Scientist: The surface in question belongs to an HNH endonuclease family protein from Alteromonas, possibly a single domain of it, and a nanobody covers it.

The target sequence is: MLILTSNIPVEFKSDRGCQVAVGEWYDPYSGETFTDSTELDLDHIVPLKFAHGHGGDRWSRDKRQTFANDFENLLLVKASLNRQKGAKGLDEWLPPNHAYRCEYIERFMDVIEKYGLLFIPNEKRVINRMQKACTGLAHEV

The starting nanobody is: EVQLVESGGGVVQPGGSLRLSCVASRITVSIHQMAWYRQTPGNQRDWLATIISIGLIQYADSVKGRFTVSRDNAKNTVYLQMNSLRPEDTALYYCRDYTRGYWGQGTLVTVSS

Structure prediction before any mutation:
């Protein structure tokens, strides 16, 4: 079992505990493959602080824990890009890997809908434009 | 182009078992984040399970204890073992590659009494 950086925010079960393993891992934010696990983080696609500011402040402790550990909202990515993203929404940050941007938007919006989070009007306008562009491209064979 | 091909669907009685396969091309399943979903007519796709590239797995509550995800890296395949099937498990089952955003075409599972 691979041991990732200490800033991984999820509850993991490891078959082998603390041993560091050698492997390869694809990062969709950069489009690069890594062999050094210290360069990777497990990112909340919809950040915890973003959720708090968009409706998550009213959640119970159990719901906050569910959100924090939801694998539909988790992605293994380059740690430096995760830090650059921070708590930014779709109107403020997108992955530098352009080929991943439409999937990133789709996953972000899926999580928003799943948890009943709300956008402010300016965000909605920007996001609607992005979704329209991606819907046309995403349905091409 | 990436292709994901699901197979193993079919008709089974309640309480039965099926094993679904998702064979991938042009991606390596061991280094990608992969998931299983299902869809009934007129509804959105429901998430069932995700396997993160480091091998950790999370299941939806509705399938915990009944469904198991595994990988065979030599065959570039992700599996969904489905046990104790119920009529409400009847659906079109999809695999998904989270890291590149690809879906398979689906394989139909029918659980009929």

What does that surface offer?

Colleague: Mostly aromatic and aliphatic side chains, including the target's Trp25, Tyr26, Phe71 and Leu75, with charges from Glu72, Glu103 and Arg107. Numbering runs sequentially along each chain, with no antibody scheme. Every structure and binding outcome here is computed, and none is measured. Each mutant is compared with the parent sequence, meaning the best design so far.

Scientist: Would phenylalanine in place of the binder's Ile52 strengthen its grip?

Colleague: No, the predicted grip is far weaker. Ile52, in CDR2, rests against the target's Leu42 and Phe71, whereas the mutant has no reliable bound arrangement. Both residues are hydrophobic, so the rigid ring may simply be too bulky.

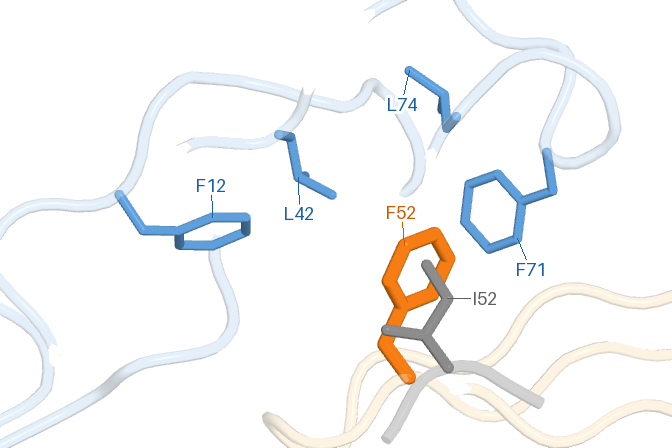
Phenylalanine in place of Ile52 near the target's Phe12, Leu42, Phe71 and Leu74, with the old side chain gray, the new one orange and target residues blue. These views use one predicted model apiece and draw its polar contacts as dashes; only those that persist from model to model count as bonds in the text.

Scientist: Tell me plainly whether tyrosine in place of the binder's Gln33 helps or harms.

Colleague: It harms predicted binding badly. This CDR1 glutamine hydrogen-bonds to the backbone of the target's Leu74 and touches Leu75. With tyrosine, no convincing complex emerges. A large ring probably cannot put a polar group where the slender amide sits.

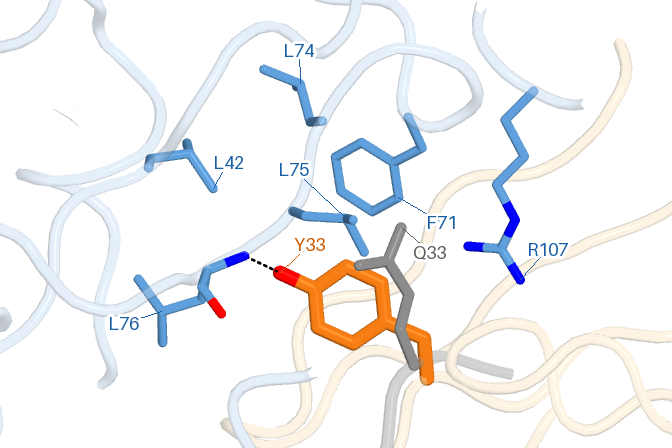
Tyrosine in place of Gln33, near the target's Phe71, Leu74, Leu75 and Leu76.

Scientist: True or false: with leucine in place of its Gly55, the binder no longer binds as well as the parent sequence.

Colleague: False; it is predicted to bind about as well. Neither residue makes lasting contact from this CDR2 position. The binder shifts, parting its Ile52 from the target's Leu42 and its Ile54 from Phe12, at little apparent net cost. The glycine stays.

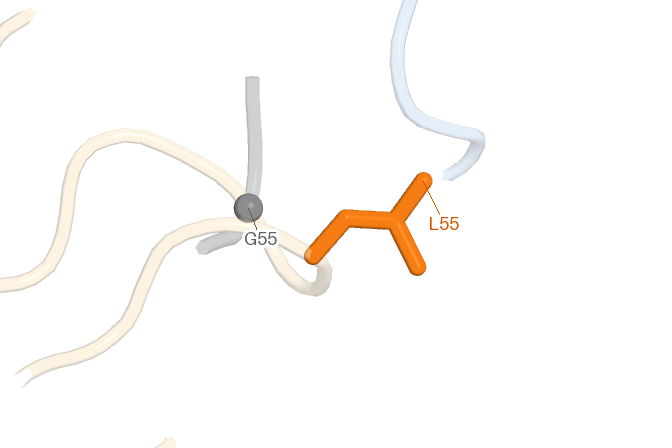
Leucine in place of Gly55, with the old binder laid onto the new pose and no target residue close enough to draw.

Scientist: Is the mutant with phenylalanine in place of the binder's Tyr98 expected to keep, gain or lose binding?

Colleague: It is likely to gain, and it becomes the parent sequence. In CDR3, the tyrosine lies against the target's Arg107 and makes a backbone hydrogen bond to Tyr100. Phenylalanine contacts Glu72 and Leu75 as well as Arg107, and its backbone bond goes to Arg107. As the binder resettles, its Gln33 gains a bond to the target's Leu76 backbone. Shedding the hydroxyl presumably lets the ring nestle against nonpolar atoms.

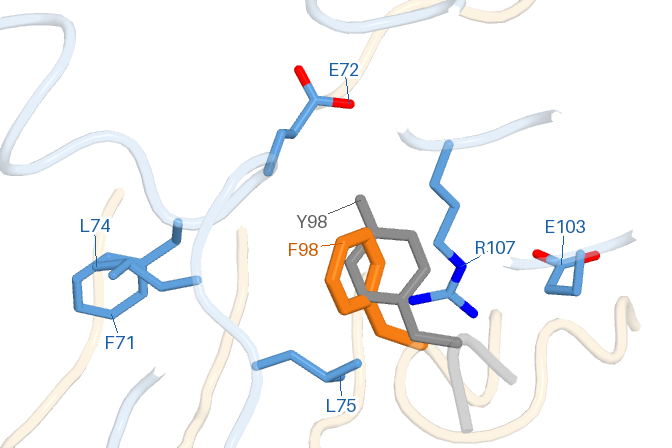
Phenylalanine in place of Tyr98, among the target's Glu72, Leu75, Glu103 and Arg107.

Scientist: Does glutamine in place of the binder's Ser53 improve binding?

Colleague: No, it makes predicted binding worse. The CDR2 serine has no stable contact, while glutamine reaches the target's Trp25 and Leu76 and bonds to the Tyr26 backbone. But the binder moves: its Gln33 and Phe98 both leave the target's Leu75, and Gln33 loses its Leu76 bond. The new contacts seem to cost more valuable ones.

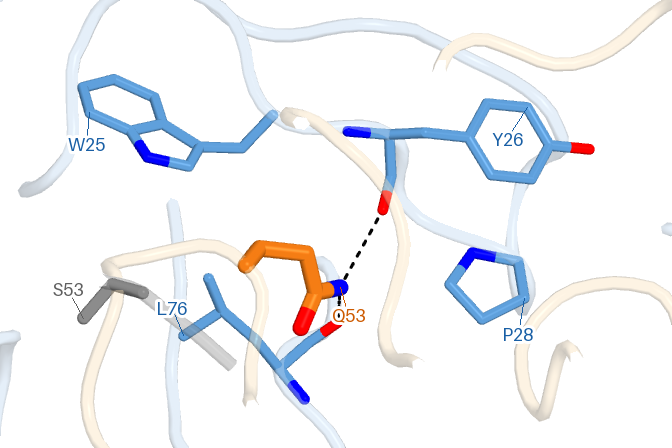
Glutamine in place of Ser53 near the target's Trp25, Tyr26, Pro28 and Leu76, with the old binder laid onto the new pose.

Scientist: I need a binder at least as good as the parent sequence. Does asparagine in place of its Gln33 clear that bar?

Colleague: No, it is predicted to fall far short. Glutamine now bonds to the backbone at the target's Leu74 and Leu76, and asparagine yields no dependable docking. It has the same amide but one carbon less. Taken with tyrosine, that suggests reach and shape both matter here.

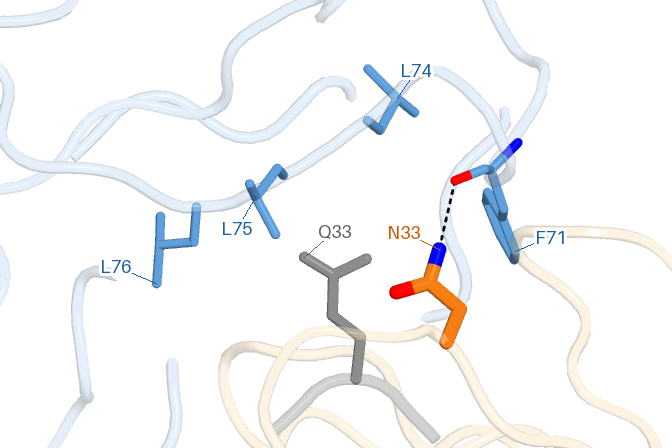
Asparagine in place of Gln33, near the target's Phe71, Leu74, Leu75 and Leu76.

Scientist: Would valine in place of the binder's Thr50 strengthen its grip?

Colleague: No, predicted binding stays roughly where it is. Both of these similarly shaped side chains meet the target's Phe71 from CDR2, so the hydroxyl appears dispensable. The binder shifts, and its Gln58 loses bonds to the backbone of the target's Asn69 and Phe71. Threonine is retained.

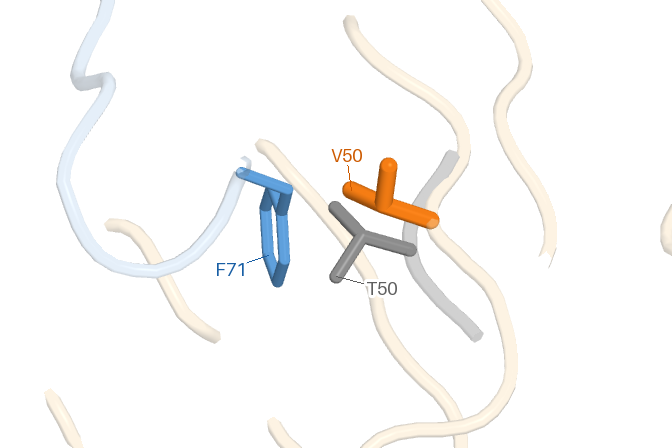
Valine in place of Thr50, beside the target's Phe71.

Scientist: Does valine in place of the binder's Thr99 help or harm?

Colleague: It does great harm in the prediction. Both residues touch the target's Tyr26 and Pro28 from CDR3, but the backbone hydrogen bond to the target's Tyr100 disappears. The binder also moves, separating its Ile31 from the target's Trp25, Gln33 from Leu76 and Phe98 from Glu72. Perhaps this hydroxyl helps hold the loop in shape.

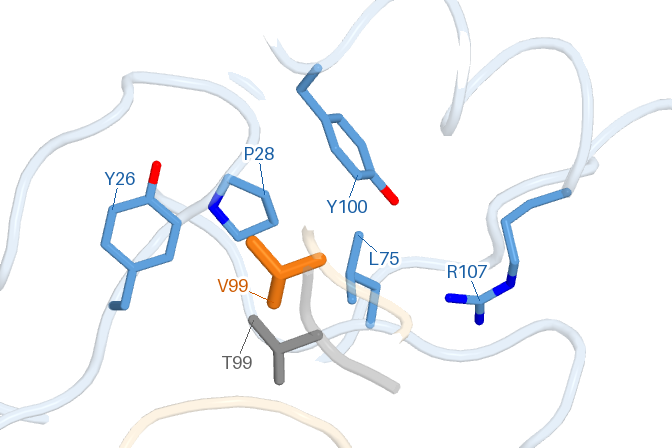
Valine in place of Thr99, near the target's Tyr26, Pro28 and Tyr100.

Scientist: True or false: with aspartate in place of its Arg96, the binder binds less well than the parent sequence.

Colleague: True, it is predicted to bind much less well. This CDR3 arginine forms a salt bridge with the target's Glu103 but sits near the positive Arg107. Aspartate reverses that, pairing with Arg107 and facing a like charge in Glu103. The binder shifts, weakening the contact network around its Gln33 and Phe98. One salt bridge apparently cannot substitute for the other, perhaps because aspartate is so much shorter.

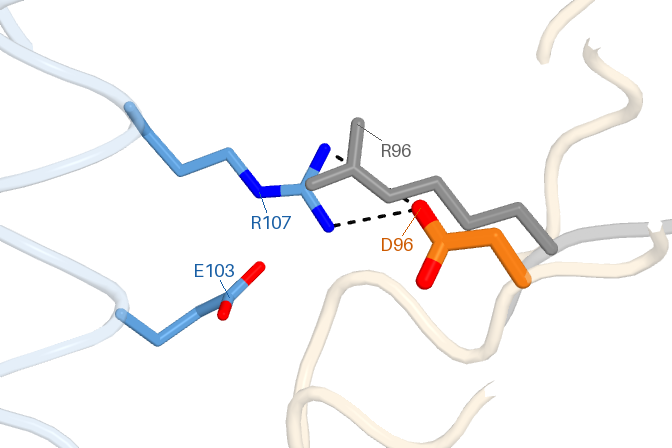
Aspartate in place of Arg96, near the target's Glu103 and Arg107.

Scientist: With valine in place of the binder's Ile57, should binding be kept, gained or lost?

Colleague: A large loss is expected. Either residue only grazes the target's Phe71 from CDR2. The binder's position changes, but the contacts do not explain so large an effect.

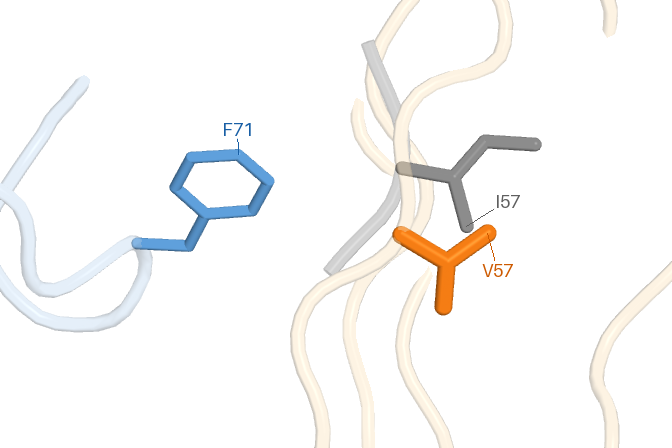
Valine in place of Ile57, near the target's Phe71.

Scientist: Does lysine in place of the binder's His32 improve binding?

Colleague: No, predicted binding is much worse. The CDR1 histidine lies against the target's Tyr26, and with lysine the binder finds no trustworthy placement. A flexible, charged chain is probably a poor substitute for a flat ring beside an aromatic partner.

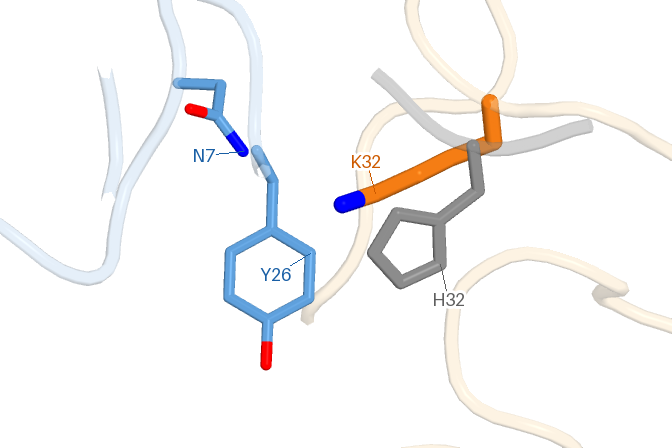
Lysine in place of His32, near the target's Asn7 and Tyr26.

Scientist: I need to at least match the parent sequence. Does threonine in place of the binder's Ile52 manage that?

Colleague: No, the prediction falls short. Threonine keeps contact with the target's Phe71 but loses Leu42, and the binder's Gln33 lets go of Leu75 and Leu76. Since phenylalanine also fares poorly, this spot seems to favor a medium-sized hydrophobic side chain.

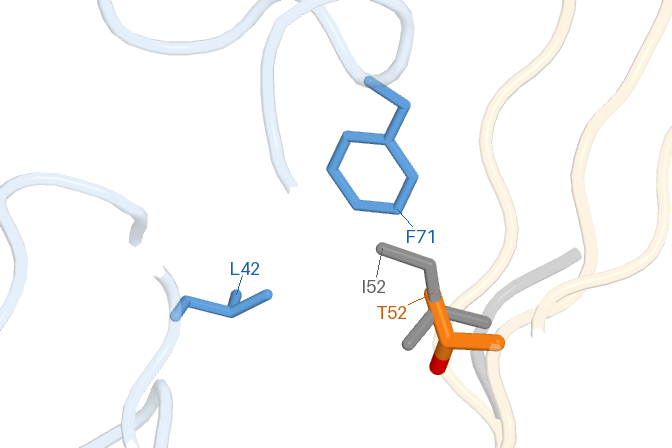
Threonine in place of Ile52, near the target's Leu42 and Phe71.

Scientist: Would arginine in place of the binder's Phe98 strengthen its grip?

Colleague: No, the modelled grip weakens sharply. Arginine keeps the contact and backbone bond with the target's Arg107, but brings a like charge beside it and gives up Glu72 and Leu75. The binder shifts, and its Gln33 loses the bond to the target's Leu74. Alongside the tyrosine comparison, this points to a preference for a nonpolar ring.

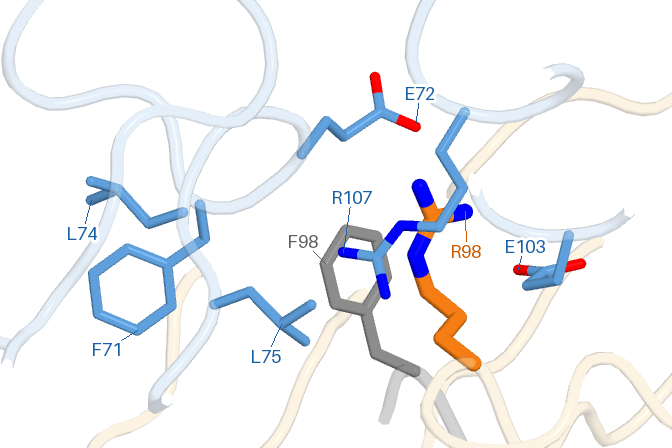
Arginine in place of Phe98, among the target's Glu72, Leu75, Glu103 and Arg107.

Scientist: Tell me plainly whether alanine in place of the binder's Ile54 helps or harms.

Colleague: It helps predicted binding, and this mutant becomes the parent sequence. The CDR2 isoleucine has no consistent partner by now, and alanine just brushes the target's Glu11. As the binder moves, its Gln33 trades the target's Leu75 and Leu76 for a bond to the Phe71 backbone. Removing unused bulk may help, though the contacts offer no clear reason.

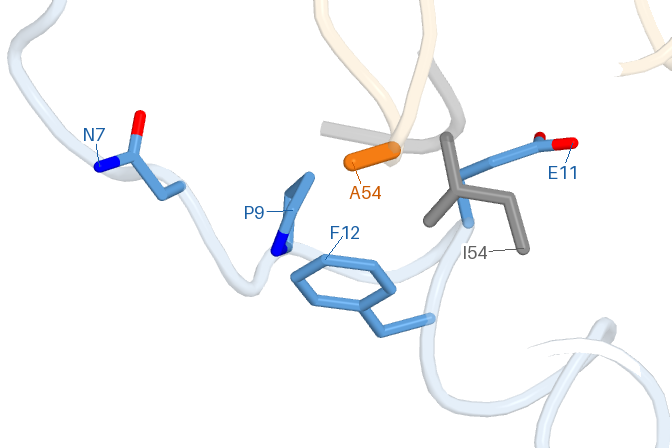
Alanine in place of Ile54 near the target's Asn7, Pro9, Glu11 and Phe12, with the old binder laid onto the new pose.

Scientist: True or false: with threonine in place of its Arg100, the binder no longer binds as well as the parent sequence.

Colleague: False; it is predicted to bind better, so this swap is carried forward too. The CDR3 arginine leans on the target's Tyr26, while threonine lightly touches the target's Tyr100, Glu103 and Arg107. The binder's Gln33 returns from Phe71 to Leu75 and Leu76, and its framework Trp47 gains Phe71, although its Gln58 loses backbone bonds. A small neutral residue may sit more easily near the target's Arg107.

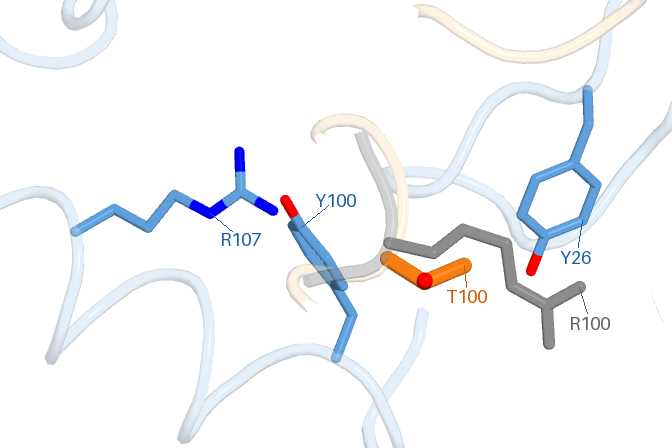
Threonine in place of Arg100, near the target's Tyr26, Tyr100 and Arg107.

Scientist: Is the mutant with leucine in place of the binder's His32 expected to keep, gain or lose binding?

Colleague: It is likely to lose a great deal. Leucine fails to hold histidine's contact with the target's Tyr26. The binder moves, and its Gln33 loses the target's Trp25 and the Leu74 bond, though it now touches Leu76. With lysine also doing badly, the histidine ring itself seems important.

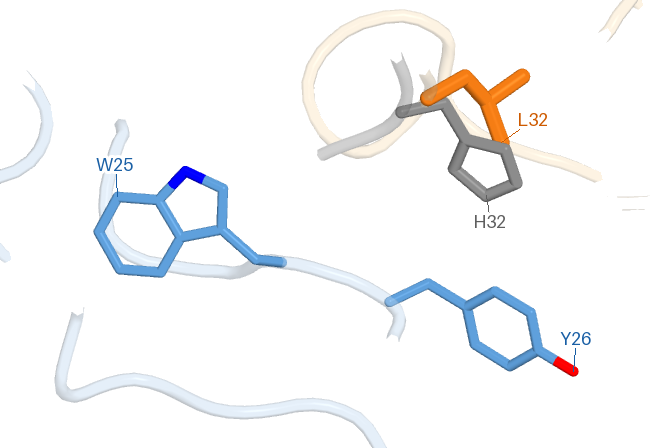
Leucine in place of His32, near the target's Trp25 and Tyr26.

Scientist: Which design comes out best overall?

Colleague: The one combining Phe98, Ala54 and Thr100. Its predicted binding is far better than the starting nanobody's, and its interface is modelled with confidence.

Its sequence is: EVQLVESGGGVVQPGGSLRLSCVASRITVSIHQMAWYRQTPGNQRDWLATIISAGLIQYADSVKGRFTVSRDNAKNTVYLQMNSLRPEDTALYYCRDFTTGYWGQGTLVTVSS

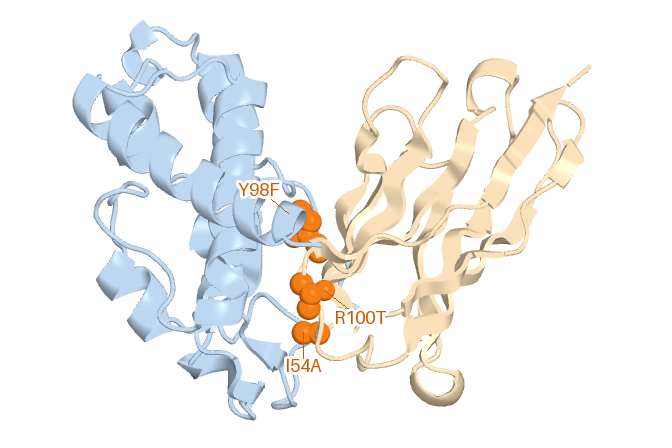
The whole final complex, with the target pale blue, the binder pale orange and side chains that differ from the start as orange spheres.

Scientist: So what does this target want from a binder?

Colleague: In CDR1, the predictions favor His32 against the target's Tyr26 and Gln33 reaching the backbone of Leu74 and Leu76. In CDR3, they favor a nonpolar ring, Phe98, against the target's Ile45, Glu72, Leu75 and Arg107, with Thr99 by Tyr26 and Pro28 and a long, positive Arg96 paired with Glu103.

In CDR2 they favor keeping Ile57 and the medium-sized, hydrophobic Ile52, which finally rests on the target's Trp25. The binder's Ile31, Tyr37 and Trp47 also support the interface, though no swap tests them. Small side chains are preferred at binder positions 54 and 100, while 50 and 55 tolerate the swaps tried.

The predictions argue against changing size at binder positions 33 and 52, removing the ring at 32 or the hydroxyl at 99, reversing the charge at 96 or adding one at 98, and reaching for extra contacts from 53 that pull the binder off the target's Leu75.